# Shaping a minibinder for a bacterial NadR/Ttd14 AAA domain

A phenylalanine on a loop is the landmark of this site. It belongs to the target, a bacterial NadR/Ttd14 AAA domain-containing protein, which we approach with a 67-residue minibinder. Every structure and outcome here comes from computation, and none has been measured.

Target sequence: MVRRYVITGAPGAGKTTLAEALRARGYPVVREAATDVIHESPELEGTGQPFLDRILATQQQRQREAAGEIQIFDRSPACTLALAEYLTAYGGPAPSEQLLRAAANDGTYQPTVFFVRLLGFIVATRARRISLEQSRHFERIHEAVYTRLGYRLVEIPPAPVDRRVEQVIAEIG

Starting binder: MDLFEAVKKMFDYISKKYGDNFEPKNLYVYPESDNMAKIEIDVNDSELEFYVEEIDGEYHVEELPKR

Backbone model:
């Protein structure tokens, strides 16, 4: 029986560092789709529906290709729904029927979702600097979407990455 | 280097030098290597910058000169 766990959280919460640490412990983590879409097809960012469609398609393909009895996913279609809802607040399109169906809690993913909380600071790069306020807004929308879909959120609070890793491992068993 | 620990060491430094009566905001951490990070932080009306370096598990905080 395949157990598909999702890790999610706002940008800048340290999710990438956690994913890398889990991989170092031997847990394969399926990469976040949105970051790769932006890198491969930067012209899609800001297009609304085409951007969301590509993210979703990539997530679904990676889910179908994932191997192993325990699989960890760096975000899921529910995260893409959260992004769509965030964009709607800024004039973007309503979430498509396809996205709503793909994000539904249909048993594909474990009912437990690891929700990585913001650290109280933003890990920044030269290329991207989201404000803490924007990141908290994303966090609220992500939490609302997963809760509305019926998932149980296991919060991963601010802590050193090794402690965060142990919390995830303890839950997975 | 654990960035959460680096920020804690920076706050220890700030508390020792400037006391505990301040509200930090706009806190950004820029990893520069596996053992070095630059930290930008607004404390009241001042913009402060720090380097934090990890050497053999120990964190060393250096406050940078103001611009």
């Amino acid at each position: 029986m395949v157990r598909r766990y999702v890790i999610t959280g706002a940008p800048g919460a340290g999710k990438t560092t956690l994913a890398e640490a889990l991989r170092a412990r031997g847990y394969p983590v399926v990469r976040e789709a949105a970051t790769d879409v932006i890198h491969e097809s930067p012209e899609l960012e800001g297009t609304g529906q085409p951007f969301l469609d590509r993210i979703l398609a990539t997530q679904q393909q990676r889910q179908r290709e994932a191997a192993g009895e325990i699989q960890i996913f760096d975000r899921s279609p529910a995260c893409t729904l959260a992004l769509a809802e965030y964009l709607t607040a800024y004039g973007g399109p309503a979430p498509s029927e396809q996205l709503l169906r793909a994000a539904a809690n249909d048993g594909t993913y474990q009912p437990t979702v690891f929700f990585v909380r913001l650290l109280g600071f933003i890990v920044a790069t030269r290329a991207r600097r989201i404000s803490l306020e924007q990141s908290r807004h994303f966090e609220r929308i992500h939490e609302a979407v997963y809760t509305r879909l019926g998932y149980r959120l296991v919060e991963i609070p601010p802590a050193p990455v090794d402690r965060r890793v142990e919390q995830v491992i303890a839950e997975i068993g | 280097m654990d960035l959460f620990e680096a920020v804690k060491k920076m706050f220890d430094y700030i508390s020792k030098k400037y006391g505990d009566n301040f509200e930090p905001k706009n806190l950004y951490v820029y990893p520069e290597s596996d053992n070095m990070a630059k930290i930008e932080i607004d404390v009241n009306d001042s913009e402060l910058e720090f380097y934090v370096e990890e050497i053999d598990g120990e964190y060393h905080v250096e406050e940078l000169p103001k611009r």

That landmark, the target's Phe121, touches the binder's Leu3 and Val7 in the first helix and Leu27 and Val29 in the first strand. The strand forms backbone hydrogen bonds with the target's Ile122 and Ala124, while the start of the helix meets the target's Pro158 to Val161. The binder's Glu40 makes a salt bridge with the target's Arg129.

Substitutions are always in the binder, and residues numbered above 100 are always the target's. Each candidate is built on and compared with the running best, initially the starting binder.

## Y28L/Y30I

Say we engineer Y28L/Y30I into the binder. Gain, loss, or no real change in binding?

Result: A predicted loss. In the first strand, Tyr28 lies against Ile122 and Arg129, while Tyr30 touches Ala124 and Thr125 and hydrogen-bonds to Arg129. With both replaced, the binder cannot be placed reliably. Smaller aliphatic groups may cover this loop poorly, but the two effects cannot be separated.

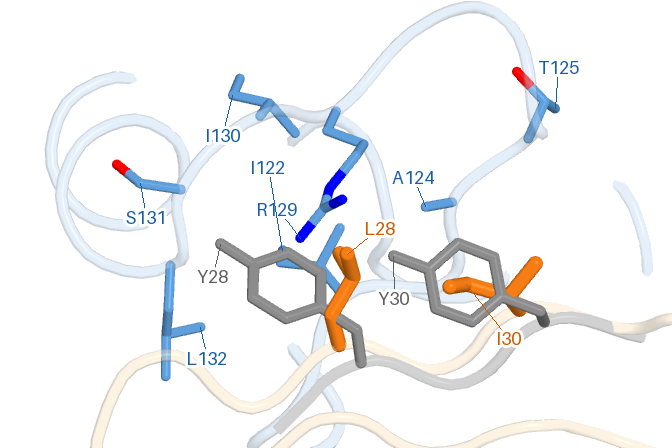
Y28L/Y30I near the target's Ile122, Ala124 and Arg129, with old side chains gray, new ones orange and target residues blue. The close-ups each come from a single predicted structure, whose polar contacts are dashed; only those that persist from model to model count as bonds in the text.

## D2S/L3Y

True or false: compared with the running best, D2S/L3Y changes binding very little.

Result: False; predicted binding deteriorates. Asp2, just ahead of the first helix, touches Pro160 and hydrogen-bonds to the backbone of Val161. Leu3 rests on Phe121 and Val123. Serine might fall short, or tyrosine might crowd its neighbours, but the modelled arrangement is too uncertain to tell.

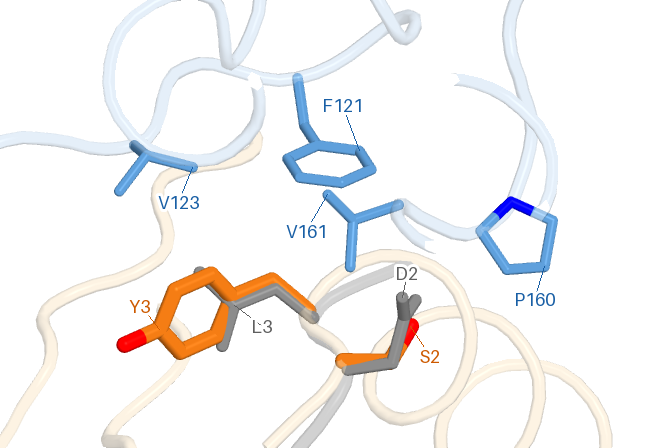
D2S/L3Y beside the target's Phe121, Val123, Pro160 and Val161.

## V7M

How would V7M change the binder's engagement with the target?

Result: It weakens predicted engagement. Val7 sits in the first helix against Phe121, and methionine leaves no dependable model of the complex. Both are hydrophobic, so valine's compact shape probably matters. We still hold the starting binder.

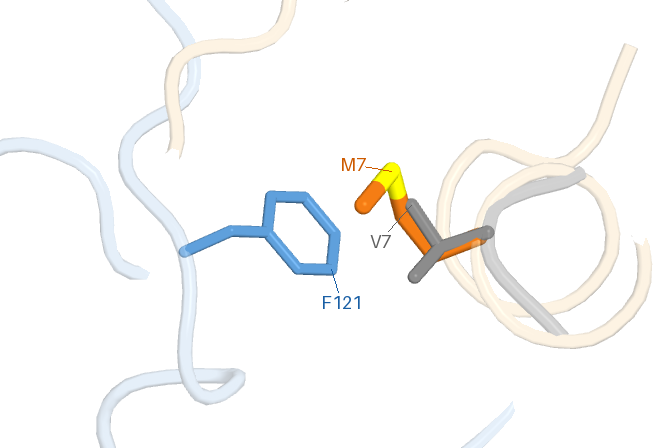
V7M next to the target's Phe121.

## F4Y/L27I

Does F4Y/L27I strengthen or weaken the complex?

Result: It greatly strengthens the predicted complex, and this candidate becomes the running best. Tyr4 in the helix covers Pro158, Ala159 and Pro160, as phenylalanine did. Ile27 keeps leucine's contact with Phe121 and its backbone pairing with Ile122.

The new contacts arise elsewhere on the binder. Asn26 now meets Ser131 and hydrogen-bonds to the backbone of Leu132, and Tyr28 reaches Ala124. Isoleucine branches close to the backbone and favors strands, so it may seat this one better, though neither substitution can claim the credit alone.

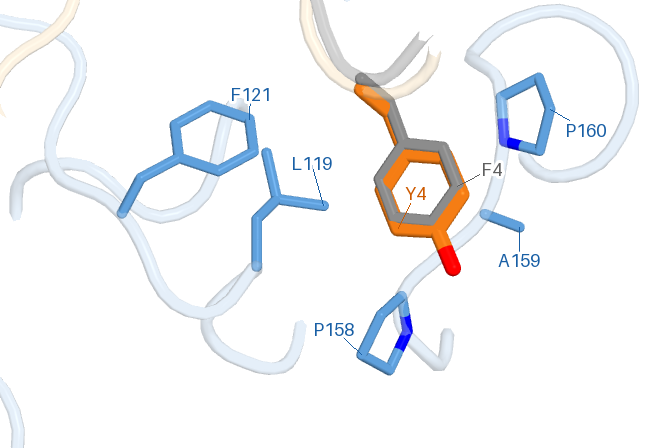
F4Y with the target's Phe121, Pro158, Ala159 and Pro160.

## Y28T

Suppose we introduce Y28T. Does binding gain, lose or hold steady?

Result: It is predicted to lose. Tyr28 spans Ile122, Ala124 and Arg129, whereas threonine reaches only Ala124. The binder's Asn26 also lets go of Ser131 and Leu132. Threonine suits strands too, but this position appears to need a broad side chain.

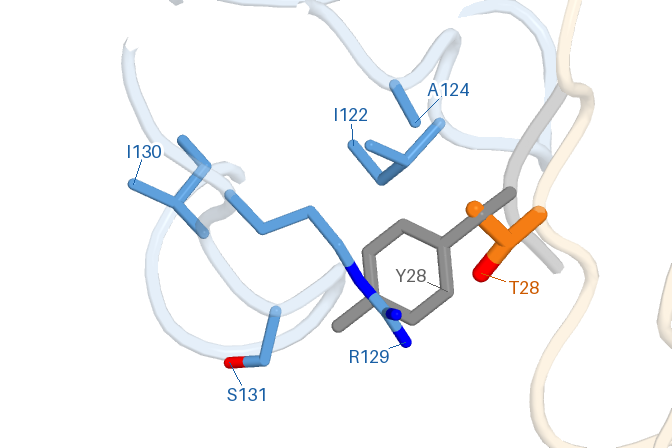
Y28T among the target's Ile122, Ala124 and Arg129.

## Y28W

True or false: Y28W makes little difference to binding.

Result: False; predicted binding improves, and Trp28 joins the running best. Tryptophan keeps all of tyrosine's partners and adds a hydrogen bond to the backbone of Ile130. Its indole offers both a wide face and an NH donor, which plausibly explains the gain.

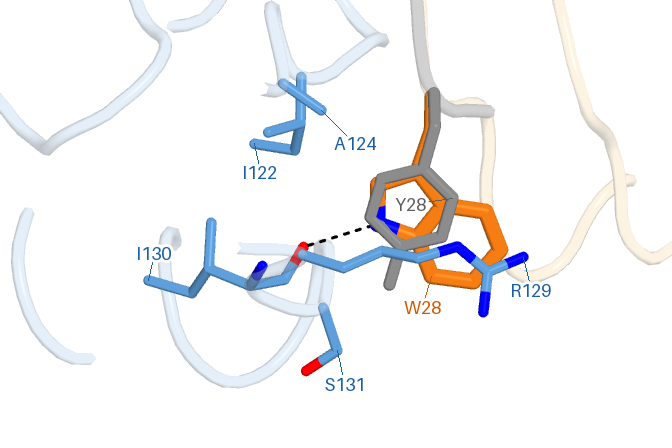
Y28W with the target's Ile122, Ala124, Arg129 and Ile130.

## D2A/V29F

What would D2A/V29F do to engagement with the target?

Result: It sharply weakens predicted engagement. Alanine lacks the carboxylate that Asp2 can offer Val161. Val29 touches Phe121 while its backbone pairs with Ile122 and Ala124, so a bulky ring there could pry the chains apart. With no trustworthy placement of the binder, both explanations remain conjecture.

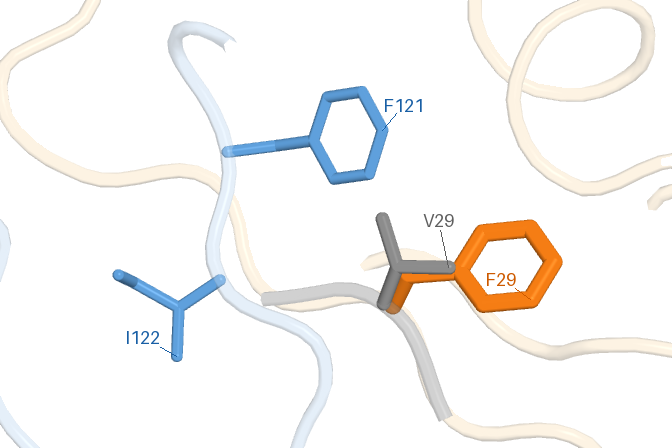
V29F beside the target's Phe121 and Ile122.

## W28Y/E40S

Is the complex stronger or weaker with W28Y/E40S?

Result: Weaker, by prediction. Returning to Tyr28 gives up the hydrogen bond to Ile130, and Ser40 in the second strand loses the salt bridge to Arg129. We already know that tyrosine trails tryptophan, so the salt bridge's own worth stays unclear.

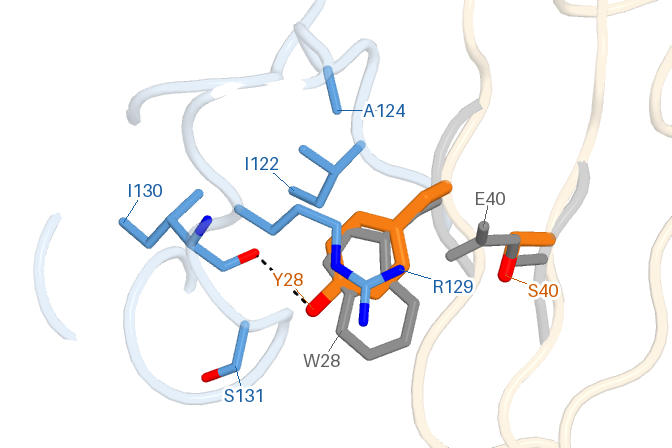
W28Y/E40S near the target's Ile122, Arg129 and Ile130.

## E5H/N26S

Say we make E5H/N26S. Gain, loss, or no real change?

Result: A large predicted loss. His5 in the helix touches Pro160, as glutamate did. Ser26, however, only grazes Leu132, losing asparagine's backbone hydrogen bond there and its contact with Ser131. That points toward position 26, although histidine also removes a negative charge and may contribute.

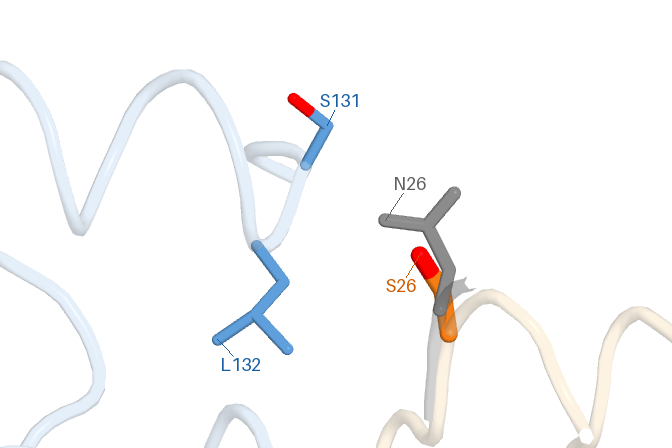
N26S next to the target's Ser131 and Leu132.

## E5D/Y30W/E40R

True or false: E5D/Y30W/E40R leaves binding much as it is.

Result: False; predicted binding deteriorates badly. The shorter Asp5 hardly reaches Pro160. Trp30 keeps Ala124 but loses Thr125 and the hydrogen bond to Arg129. Arg40 replaces a salt bridge with a positive charge close to Arg129. Repulsion is a likely cost, but all three could share the blame.

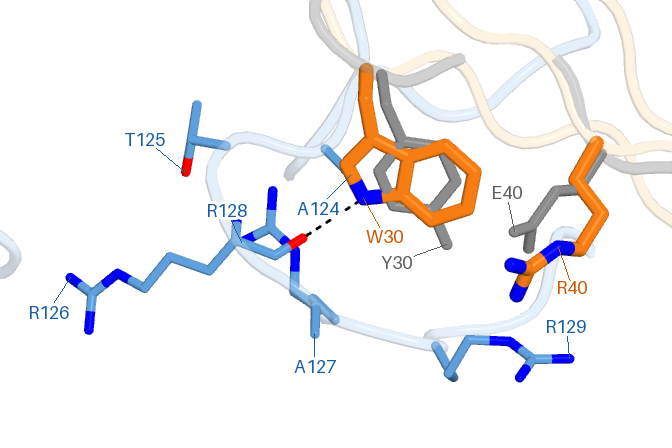
Y30W/E40R along the target's loop from Ala124 to Arg129.

## Y4P/N26T

How would Y4P/N26T alter engagement?

Result: It weakens predicted engagement. Thr26 preserves the Ser131 contact and the hydrogen bond to Leu132. Pro4 touches Phe121 but abandons Pro158 to Pro160, while the binder's Asp2 loses its bond to Val161 and Glu5 leaves Pro160. Trading the ring for a rigid proline seems to shift the start of the helix, making it the likelier cause.

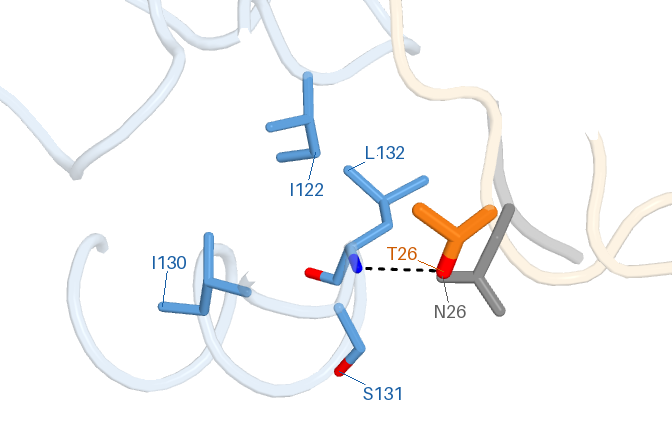
N26T with the target's Ile130, Ser131 and Leu132.

## L3N/Y30F

Does L3N/Y30F strengthen or weaken the complex?

Result: Neither, in the prediction, so the running best stays. Asn3 keeps Phe121 but loses Val123. Phe30 still lies against Ala124, Thr125 and Arg129 without tyrosine's hydrogen bond. Unless the two effects cancel, both that hydroxyl and leucine's contact with Val123 look dispensable.

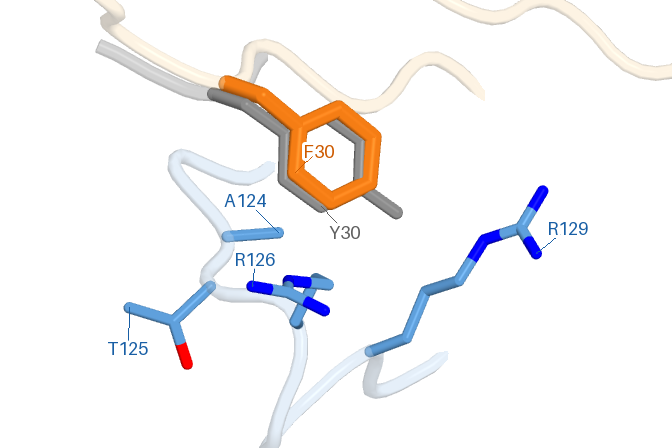
Y30F beside the target's Ala124, Thr125 and Arg129.

## W28Y/I41V

Suppose we build in W28Y/I41V. Does binding rise, fall or stay level?

Result: It is predicted to fall. Position 41, in the second strand, makes no lasting contact with the target as either residue. Tyr28 again lacks the hydrogen bond to Ile130, consistent with the earlier preference for tryptophan.

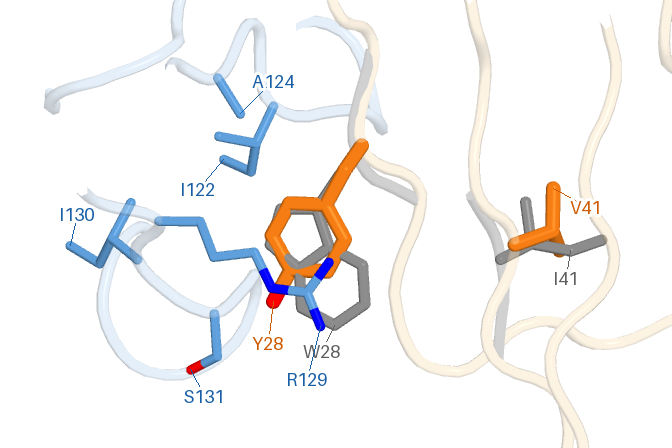
W28Y/I41V, with the target's Ile122, Arg129 and Ile130 drawn.

## D2E/V7L/K25P

True or false: D2E/V7L/K25P has little effect on binding.

Result: False; predicted binding deteriorates steeply, and the binder's position becomes uncertain. Glutamate lengthens the side chain that meets Pro160 and Val161, and leucine adds bulk against Phe121. Lys25 only brushes Leu132, but proline there could distort the start of the first strand. Any of these might be responsible.

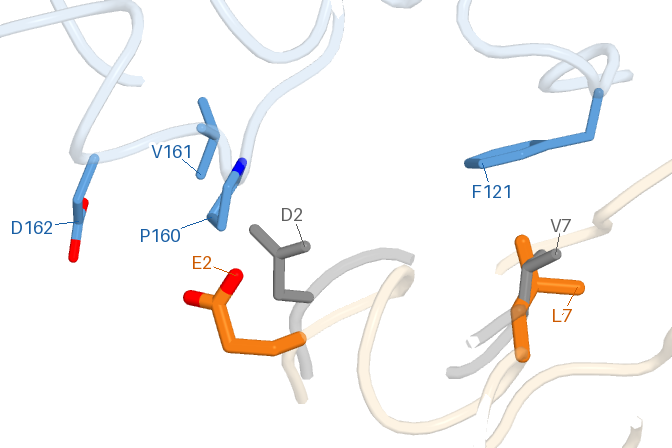
D2E/V7L near the target's Phe121, Pro160 and Val161.

## D2E/V7E

How would D2E/V7E affect engagement?

Result: It greatly weakens predicted engagement. Glu2 keeps Pro160 and the hydrogen bond to Val161, whose residue it now also rests against. Glu7 still touches Phe121, but brings a charge to a hydrophobic contact, a plausible penalty that this pair cannot isolate. The binder's Glu5 also leaves Pro160, and its Lys38 comes near the like-charged Arg126.

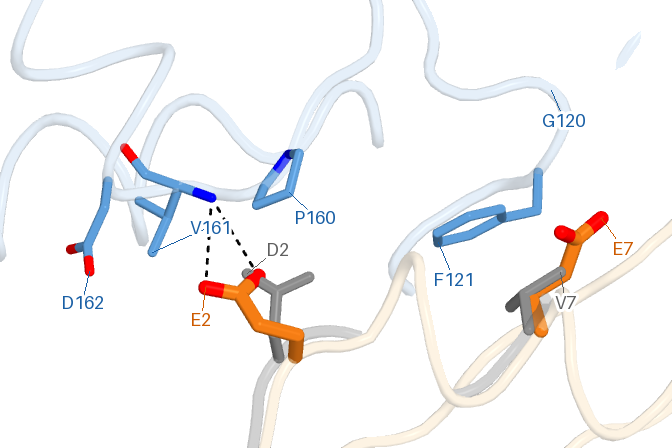
D2E/V7E with the target's Phe121, Pro160 and Val161.

## K38Y

Does K38Y tighten or loosen the complex?

Result: Neither; predicted binding is about the same, and we keep Lys38. Neither lysine nor tyrosine at this second-strand position holds a consistent contact with the target, so the ring presumably has nothing to grip.

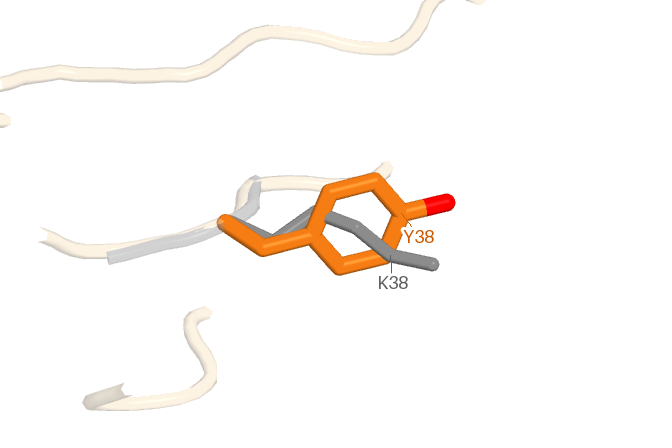
K38Y, with no target residue near enough to draw.

## D20P/P31I/D42E

Say we engineer D20P/P31I/D42E into the binder. Gain, loss, or no real change?

Result: A predicted gain, making this candidate the running best. Position 20, in a loop, and position 42, in the second strand, have no stable target contact before or after. In the first strand, Pro31 rests on Val123, whereas Ile31 only skims the target's Thr17. These contacts do not explain the gain. A stiffer loop or a more regular strand might help the binder's own fold, but that is inference.

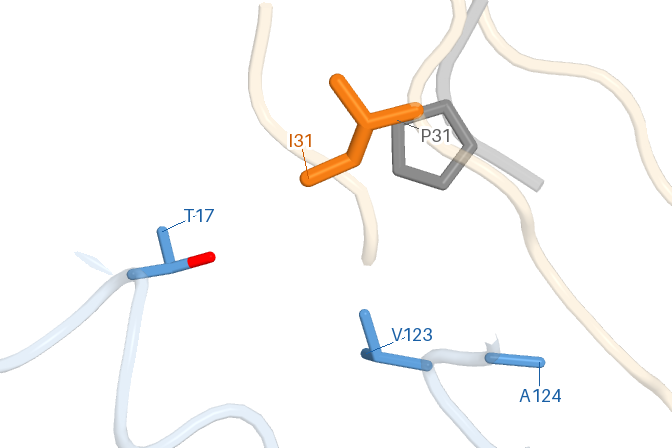
P31I near the target's Thr17, Val123 and Ala124.

## What this target wants

The best design overall carries F4Y/D20P/L27I/Y28W/P31I/D42E. It is predicted to bind far better than the start, with a confidently modelled interface in which the binder's Glu47, in the third strand, also forms a salt bridge with Arg129.

Final binder: MDLYEAVKKMFDYISKKYGPNFEPKNIWVYIESDNMAKIEIEVNDSELEFYVEEIDGEYHVEELPKR

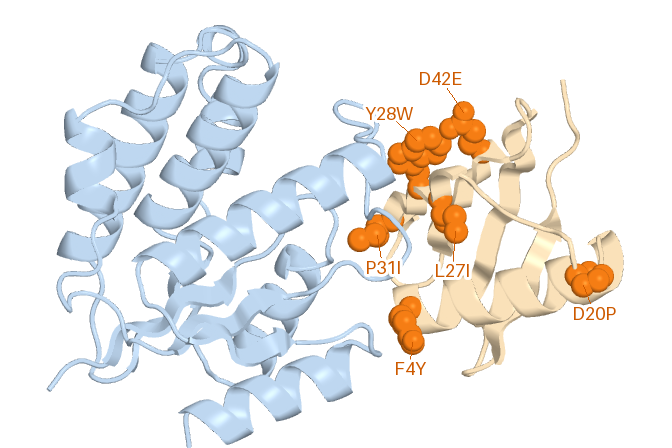
The whole final complex, with the target pale blue, the binder pale orange and side chains that differ from the start as orange spheres.

The predictions favor a binder strand that pairs with the backbone of Ile122 and Ala124, with compact hydrophobic residues around Phe121: Val7, Ile27 and Val29. Position 28 does best as tryptophan, which covers the loop and hydrogen-bonds to Ile130. Position 30 seems suited to tyrosine or phenylalanine, and position 26 to a polar side chain that can bond to the backbone of Leu132.

At the helix, the favored designs lay a ring at position 4 across Pro158 to Pro160, flanked by Asp2 and Glu5. They also face Arg129 with acidic side chains. Positions 3 and 38 appear more forgiving.

The predictions argue most directly against shrinking position 28 or lengthening position 7. Less certainly, since these came with other substitutions, they disfavor a charge at 7, bulk at 29, proline at 4, serine at 26 and a positive charge beside the target's Arg129.